# Sequence variants of a minibinder against a cupin 2 domain protein

The target was the Cupin 2 conserved barrel domain-containing protein from an uncultured archaeon, whose sequence may represent one domain of the full protein.

Target sequence: MVVKNVEKVWGREEWLVNEPEYCAKYLYVNQGACCSMHCHPRKKETFCWVKGDLTVEIDRIPYALTKGIEPLTIMPGINHQFYGKGEENVILEVSTHHEDSDVVRLNESKSG

Starting binder sequence: MKFTKKEREAIKRFFILAAKRAGVSLSEKELEKIAERLIERIPKLSSEERKEMMKYFYENEEKWKNQ

Predicted structure:
Amino acid sequence: MVVKNVEKVWGREEWLVNEPEYCAKYLYVNQGACCSMHCHPRKKETFCWVKGDLTVEIDRIPYALTKGIEPLTIMPGINHQFYGKGEENVILEVSTHHEDSDVVRLNESKSG
Amino acid sequence: MKFTKKEREAIKRFFILAAKRAGVSLSEKELEKIAERLIERIPKLSSEERKEMMKYFYENEEKWKNQ
Repeated sequence: MVVKNVEKVWGREEWLVNEPEYCAKYLYVNQGACCSMHCHPRKKETFCWVKGDLTVEIDRIPYALTKGIEPLTIMPGINHQFYGKGEENVILEVSTHHEDSDVVRLNESKSG
Repeated sequence: MKFTKKEREAIKRFFILAAKRAGVSLSEKELEKIAERLIERIPKLSSEERKEMMKYFYENEEKWKNQ
């Protein structure tokens, strides 16, 4: 059962759980869309590929997130941004607790 | 989308490893319950996409066991 659905300029999030100890989400990223370049001061997260073809910039270095590519772990405070290249792109995010205030954004998200 | 018992177990093992890598401090039993939600909500996939996702989970589980 989905706890929460969040619409974004770049796509949407399906929150599966967000408890004090953990959080898990599916991130649906539209083709050509990206989130803001941002970091989370407290949250540690791992991005796992499910479908599609994405680029994730982490600490200014672009990484592919697609079949055959290991999940990407992002430490607290590290700036990152995902970008959807495929027609349909899905990331499984597994992390510590999510708070909306736990974000520092450097720019704005873009639709595809 | 329905997964076989073997596929479901592989998805659960992958999720548990991913959670540990993300620093999630829960028992494997608790993580298995969360994995059921994950499996229920996996997006609709073609037969080929399903095979590629399962291959991804199997390969990364194997790699992480050897780290």

All structures and outcomes below were computed with a structure prediction model, not measured, and real binding may differ.

## 1. L26K and K55E

The first variant carried two edits: L26K, in the loop after helix 1, and K55E, on helix 3. Together they were predicted to render the binder more potent at binding the target than the starting design. Binder L26 had rested against target E21 and Y22. K26 kept both contacts and added a salt bridge to E21, a plausible benefit, since lysine's positive charge suits an acidic neighbor where leucine offers none. Position 55 had no steady target contact before or after, so its share is unknown. Both edits were carried into the working design.

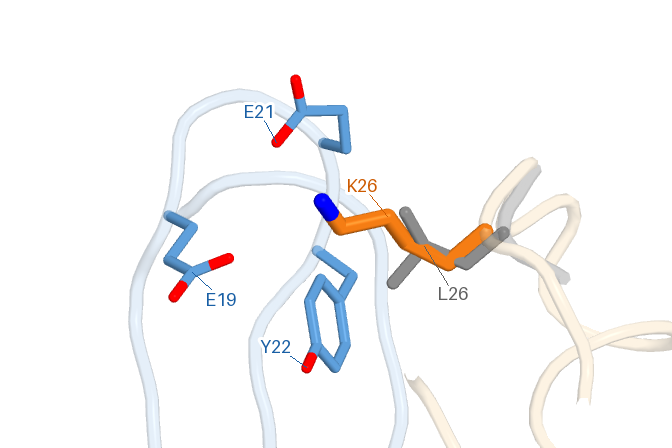
Close-up of L26K near target E19, E21 and Y22, with the old side chain in gray, the new one in orange and target residues in blue. Only one of the repeated predictions is pictured each time, with dashes for its possible hydrogen bonds; the discussion ignores those that don't recur across predictions.

## 2. F14I and E49D

The next variant combined F14I, on helix 1, with E49D, on helix 3. Variant versus working design, for predicted binding: a large advantage to the working design, which was kept. Binder F14 had packed against target C48 and P71, whereas I14 only grazed C48. D49 preserved both the packing and the salt bridge that E49 had made with target K51. The smaller, non-aromatic isoleucine probably filled the C48 and P71 site less well, but the edits were not separated. Contacts also disappeared elsewhere, including the salt bridge from binder K26 to target E21.

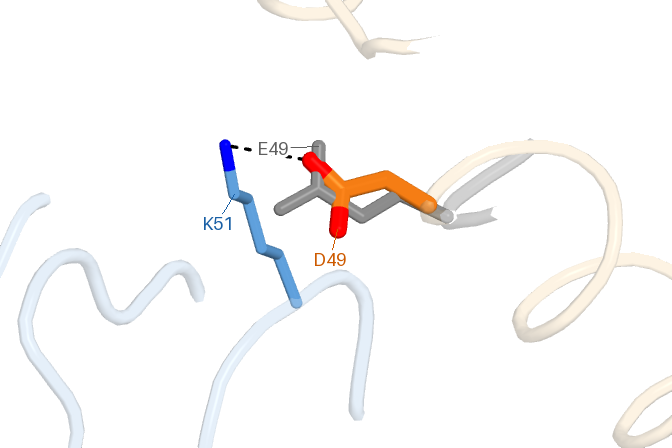
Close-up of E49D beside target K51.

## 3. L31N, L38F and E52Y

Three edits were made at once: L31N and L38F on helix 2, and E52Y on helix 3. Judged against the working design, the trio was predicted to confer much diminished binding, and none was retained. N31 had little of the contact with target Y22 that L31 had made. F38 still packed on Y26 and L92 and kept its backbone hydrogen bond to Y26, but no longer touched L16. Y52 still lay against target K67 but lost the salt bridge to it and the packing on W49. Replacing an acid with an uncharged tyrosine opposite a lysine is one likely cost; the individual contributions are unresolved.

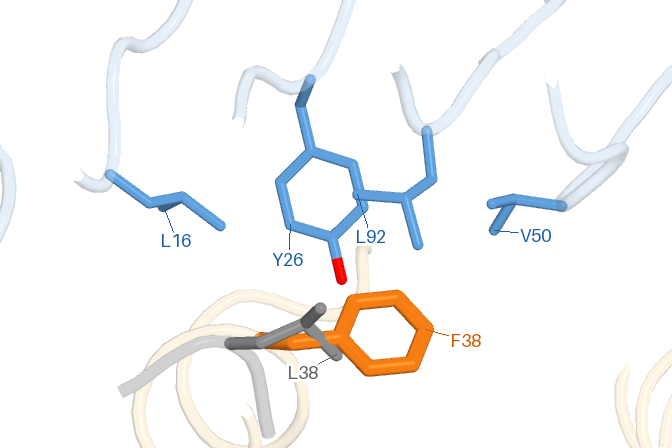
Close-up of L38F near target L16, Y26, V50 and L92.

## 4. V24I, L45R and N60V

This variant changed two loop positions and one on helix 3: V24I, L45R and N60V. As for the three together, the binder was predicted to end up binding far worse, so the working design stood. In that design V24 packed on target Y22, L45 on target K51 and N60 on target P71. The model did not place the variant confidently against the target, so its new contacts cannot be read. L45R set a positive charge near target K51, and repulsion there may have contributed, though the other two edits could equally matter.

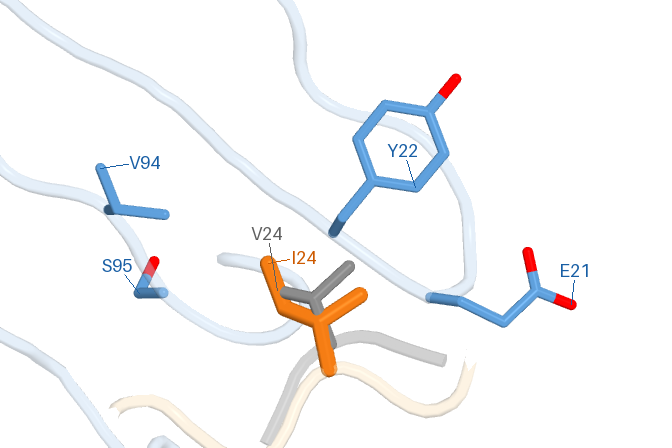
Close-up of V24I near target E21, Y22, V94 and S95.

## 5. I42L

A single edit, I42L, was made in the loop between helices 2 and 3. It was predicted to render the binder more potent than the working design, and it was adopted. Binder I42 had made only marginal contact with target Y26; L42 packed against it properly. The two side chains are equally greasy and differ only in shape, so the gain probably reflects a better fit against the tyrosine ring. The neighboring binder residue K44 also gained a backbone hydrogen bond to target K51. With no other edit present, the predicted improvement belongs to this substitution.

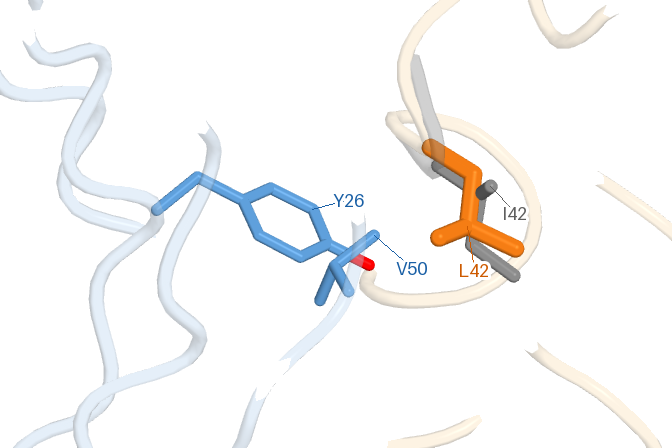
Close-up of I42L near target Y26 and V50.

## 6. I34A and L38H

Two helix 2 edits came next, I34A and L38H. Variant versus working design, for predicted binding: a large advantage to the working design, which remained unchanged. Binder I34 had packed on target V17 and Y22; A34 reached only Y22, as might be expected of so short a side chain. H38 kept the backbone hydrogen bond to target Y26, gained a further hydrogen bond to that residue and still packed on Y26 and L92, but lost L16. Binder R41 also lost its packing on target E14 and Y26. The extra hydrogen bond evidently did not offset whatever was lost, and the two edits cannot be ranked.

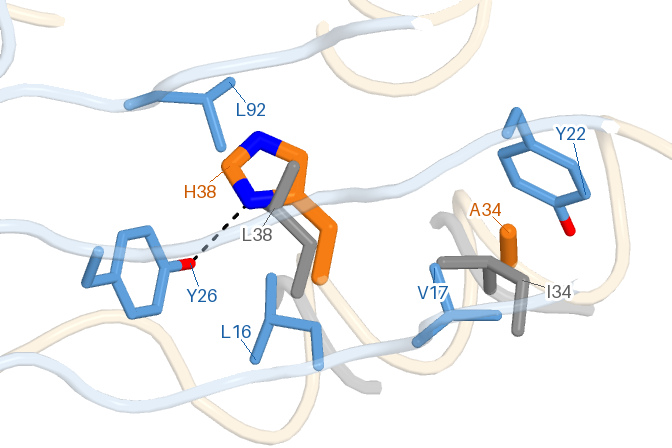
Close-up of L38H and I34A near target L16, V17, Y22, Y26 and L92.

## 7. I34M

Position 34 on helix 2 was then edited alone, as I34M. Judged against the working design, it was predicted to confer diminished binding, a plain loss, and isoleucine was kept. M34 held on to target Y22 and reached A24, but gave up V17. Contacts elsewhere thinned too: binder F15 left target A24, and binder R37 left target L16. Methionine is as apolar as isoleucine but longer and more flexible, so shape, not polarity, probably accounts for the poorer fit. Here the predicted loss can be assigned to the one substitution.

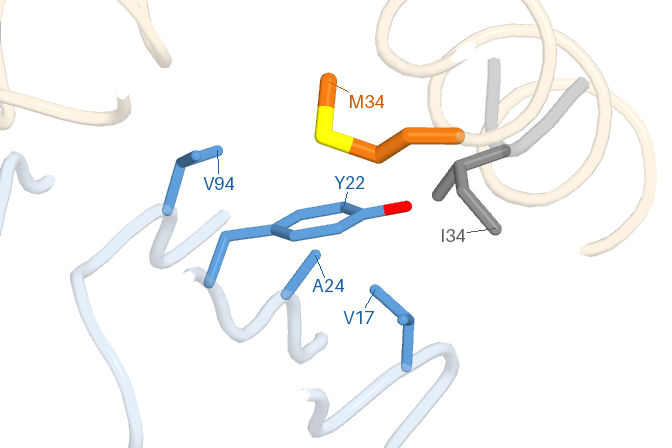
Close-up of I34M near target V17, Y22, A24 and V94.

## 8. A22G and P43I

This variant paired A22G, on helix 1, with P43I, in the loop before helix 3. As for the pair, the binder was predicted to end up binding far worse, and neither edit was kept. Binder A22 had packed on target V94, and binder P43 had sat among target Y28, V50 and V90. The variant had no reliably predicted placement on the target, so no replacement contacts can be described. Glycine loosens helices and isoleucine lacks proline's rigidity, so lost backbone order is a possible cause, but the contacts cannot confirm it.

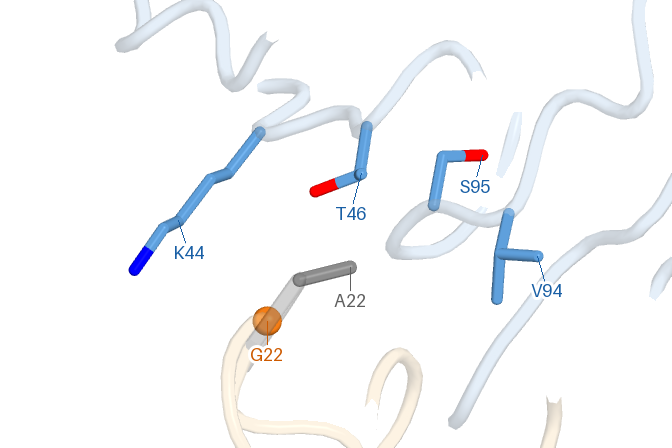
Close-up of A22G, with the variant laid onto the earlier design's pose, near target K44, T46, V94 and S95.

## 9. F14Y and E49K

Positions 14 and 49 were edited together again, this time as F14Y and E49K. The pair was predicted to render the binder far less potent than the working design, which was retained. F14 had packed on target C48 and P71, and E49 had paired with target K51. Again the model gave no trustworthy placement. E49K replaced an attraction to K51 with a likely repulsion, while F14Y added a polar hydroxyl to a side chain in a largely apolar site. Either could have hurt, and the result does not distinguish them.

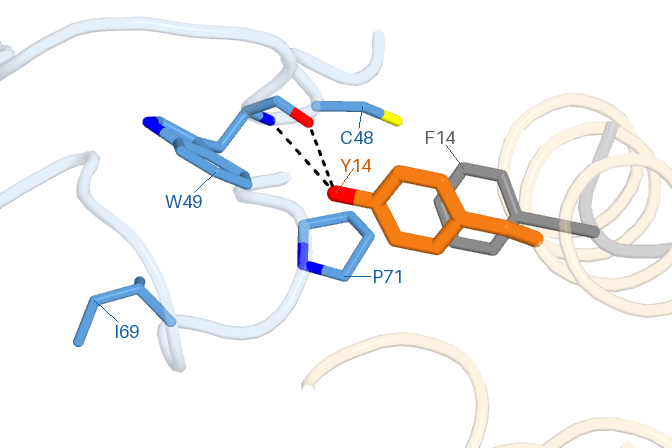
Close-up of F14Y near target C48, W49, I69 and P71.

## 10. R21Q, S25K and I34M

Three edits were combined: R21Q on helix 1, S25K in the following loop, and I34M on helix 2. Variant versus working design, for predicted binding: a plain advantage to the working design, so none was carried forward. Q21 exchanged the backbone hydrogen bond to target K44 for a hydrogen bond to target T73. K25 came only marginally near target E21. M34 again kept Y22 and lost V17, matching what I34M did alone, so that edit probably accounts for at least part of the loss. The effects of the other two remained open.

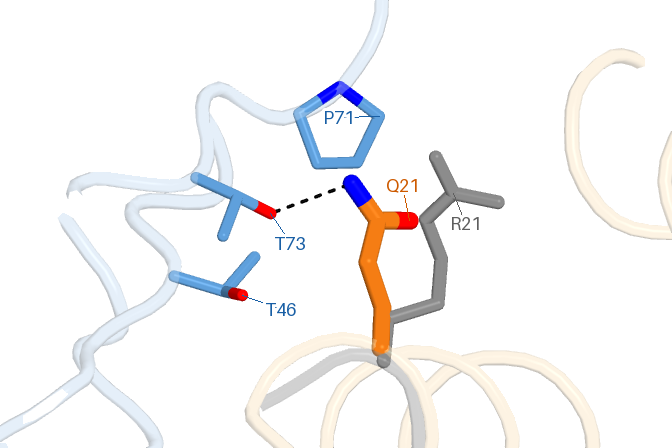
Close-up of R21Q near target T46, P71 and T73.

## 11. R21Q, E52D and K65E

R21Q returned, now with two helix 3 edits, E52D and K65E. Judged against the working design, the set was predicted to confer improved binding, and all three edits were adopted. Q21 kept the backbone hydrogen bond to target K44 and added a hydrogen bond to target T73. D52 preserved everything E52 had done: packing on target W49 and K67, and the salt bridge to K67. Position 65 had no steady target contact either way. The added bond to T73, a polar partner for a polar side chain, is the clearest candidate for the gain, but the edits were not tested singly.

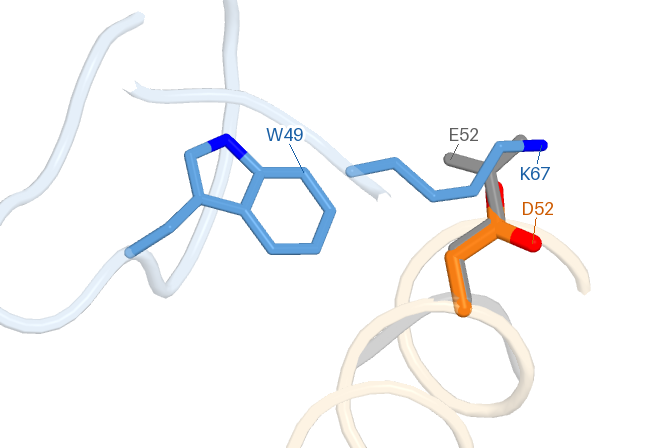
Close-up of E52D near target W49 and K67.

## 12. S25K and E61V

S25K also returned, alongside E61V on helix 3. As for these two, the binder was predicted to end up binding better, and both entered the working design. The contacts say little about why. S25 had no steady target contact, and K25 only brushed target E21; position 61 touched nothing on the target before or after. Lysine's positive charge near an acidic residue may help slightly, but that is a tentative reading, and the role of V61 is unexplained.

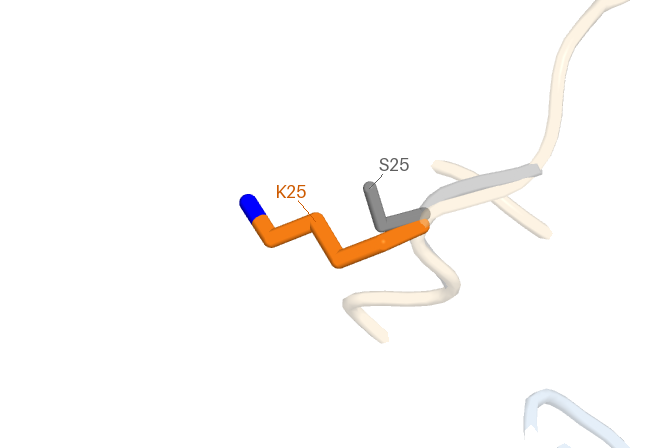
Close-up of S25K, with no target residue close enough to be drawn.

## 13. R41E and D52E

The next edits were R41E, on helix 2, and D52E, on helix 3, the latter restoring the original residue. The variant was predicted to be about equally potent at binding the target, and the working design was left as it was. Binder R41 had formed a salt bridge with target E14 and packed on V3, L16 and Y26. E41 kept L16 and Y26 and picked up M1, but placed a like charge close to E14. E52 matched D52 in its contacts. Losing the salt bridge would be expected to cost something, so the contacts do not explain the tie.

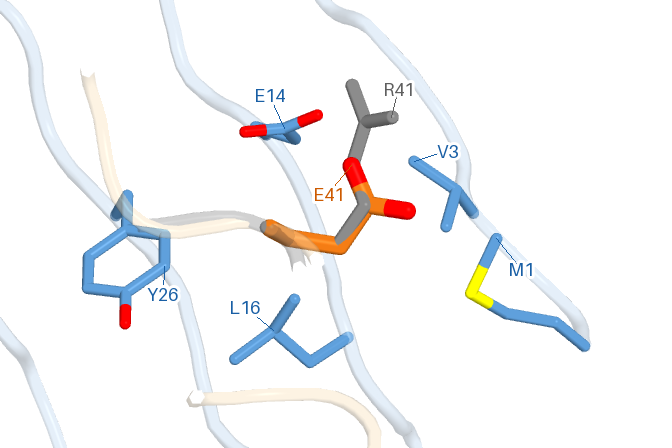
Close-up of R41E near target M1, V3, E14, L16 and Y26.

## 14. F14V, R37L and I39V

This variant joined F14V, on helix 1, to R37L and I39V, on helix 2. Variant versus working design, for predicted binding: a plain advantage to the working design, which was kept. V14 merely skimmed target C48 and lost P71. L37 still packed on target V3 and L16 but could not replace the hydrogen bond from R37's side chain to the backbone of L16, since leucine has no polar group. Position 39 had no steady target contact in either version. Both contact losses are plausible causes, and the design does not apportion them.

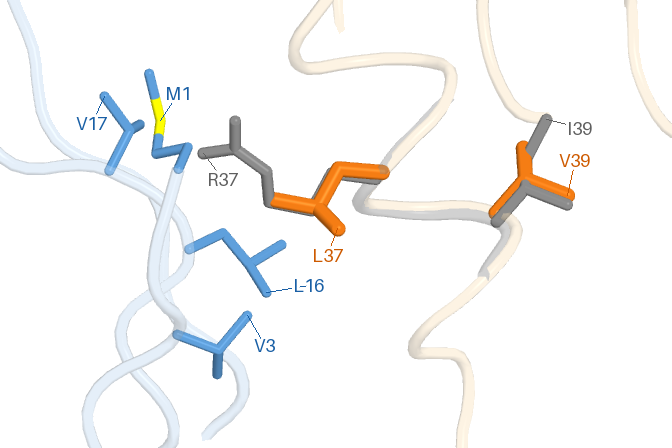
Close-up of R37L and I39V near target M1, V3, L16 and V17.

## 15. Q21N, R37H and L45Y

Three contact positions were changed: Q21N on helix 1, R37H on helix 2 and L45Y in the loop before helix 3. Judged against the working design, they were predicted to confer much diminished binding, and none was kept. N21 bonded to target T46 and T73 but lost the backbone hydrogen bond to K44. H37 moved to M1, leaving V3 and L16. Y45 still packed on target K51 and gained a hydrogen bond to the backbone of V50. Binder E49, however, no longer packed on K51, and R41 no longer packed on E14. New hydrogen bonds thus coincided with a worse prediction; histidine's shorter reach may be one reason.

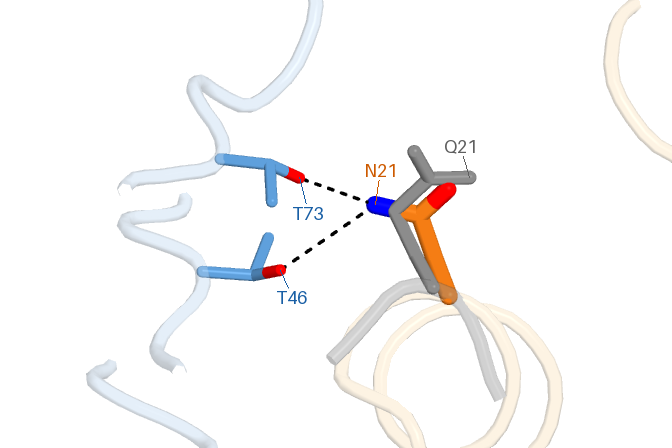
Close-up of Q21N near target T46 and T73.

## 16. A19Q and D52S

A19Q, on helix 1, was paired with D52S, on helix 3. As for this pair, the binder was predicted to end up binding far worse, and the working design was unchanged. Q19 packed on target V94, which A19 had hardly met, but binder F15 lost both A24 and V94, and binder A22 lost E45. S52 kept W49 but dropped target K67 altogether. Serine has no charge to offer a lysine, a likely part of the loss, though the disturbance around helix 1 may matter as much.

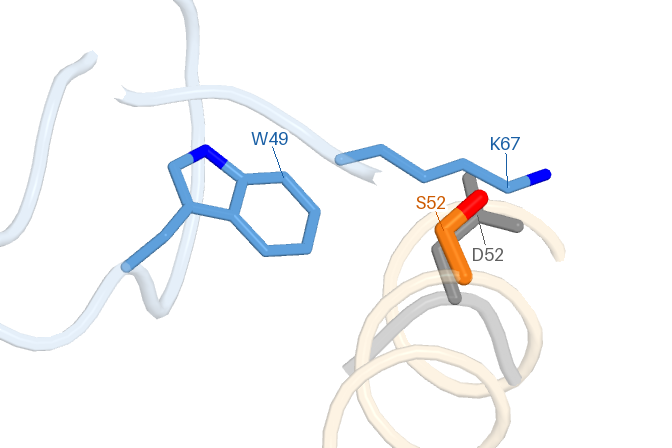
Close-up of D52S near target W49 and K67.

## 17. F14M and Y56M

The variant here held F14M, on helix 1, and Y56M, on helix 3. The two edits were predicted to render the binder less potent than the working design, a plain loss, and neither was retained. M14 kept F14's contacts with target C48 and P71. Y56 had hydrogen-bonded through its side chain to the backbones of W49 and I69 and packed on W49, I69 and P71; M56 kept only the W49 packing. Methionine cannot make those hydrogen bonds, which probably weighed on the result. Nearby, binder N60 lost P71 and K63 lost its packing on E70.

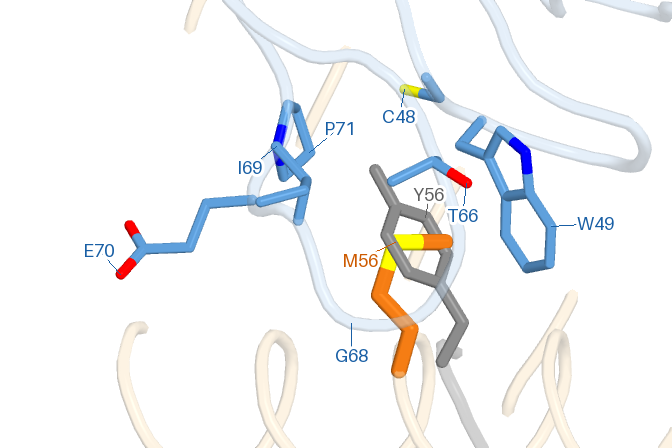
Close-up of Y56M near target C48, W49, T66, G68, I69, E70 and P71.

## Final design

The best design overall was the working design as it stood after S25K and E61V were adopted. It differed from the start by R21Q, S25K, L26K, I42L, E52D, K55E, E61V and K65E, and was predicted to bind far better.

Final binder sequence: MKFTKKEREAIKRFFILAAKQAGVKKSEKELEKIAERLIERLPKLSSEERKDMMEYFYENVEKWENQ

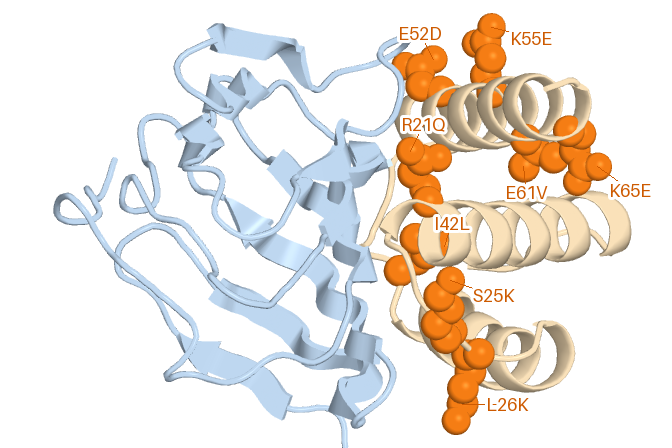
The whole final complex, with the target in pale blue, the binder in pale orange and the side chains that differ from the start as orange spheres.

## What this target wants from a binder

The predictions favor an apolar center flanked by matched charges. On helix 1, phenylalanine at 14 is favored against target C48 and P71: isoleucine, tyrosine, valine and methionine all appeared in weaker variants, though always with other edits. On helix 2, isoleucine at 34 suits V17 and Y22, and methionine alone was predicted to be worse. Leucine at 38 is best left in place, and leucine at 42 is favored against Y26 on the strength of a single edit.

Around this center, the predictions favor lysine at 26 facing target E21, and an acid at 52 facing K67, where aspartate and glutamate made the same contacts. Glutamate at 49 pairs with K51, and a lysine there is best avoided. Arginine at 37 and tyrosine at 56 each reach the target backbone through their side chains, and their replacements came in weaker variants. Glutamine at 21 is favored over asparagine, with less certainty. Charge matching is not an absolute rule, however: reversing R41 beside E14, together with D52E, left predicted binding about the same.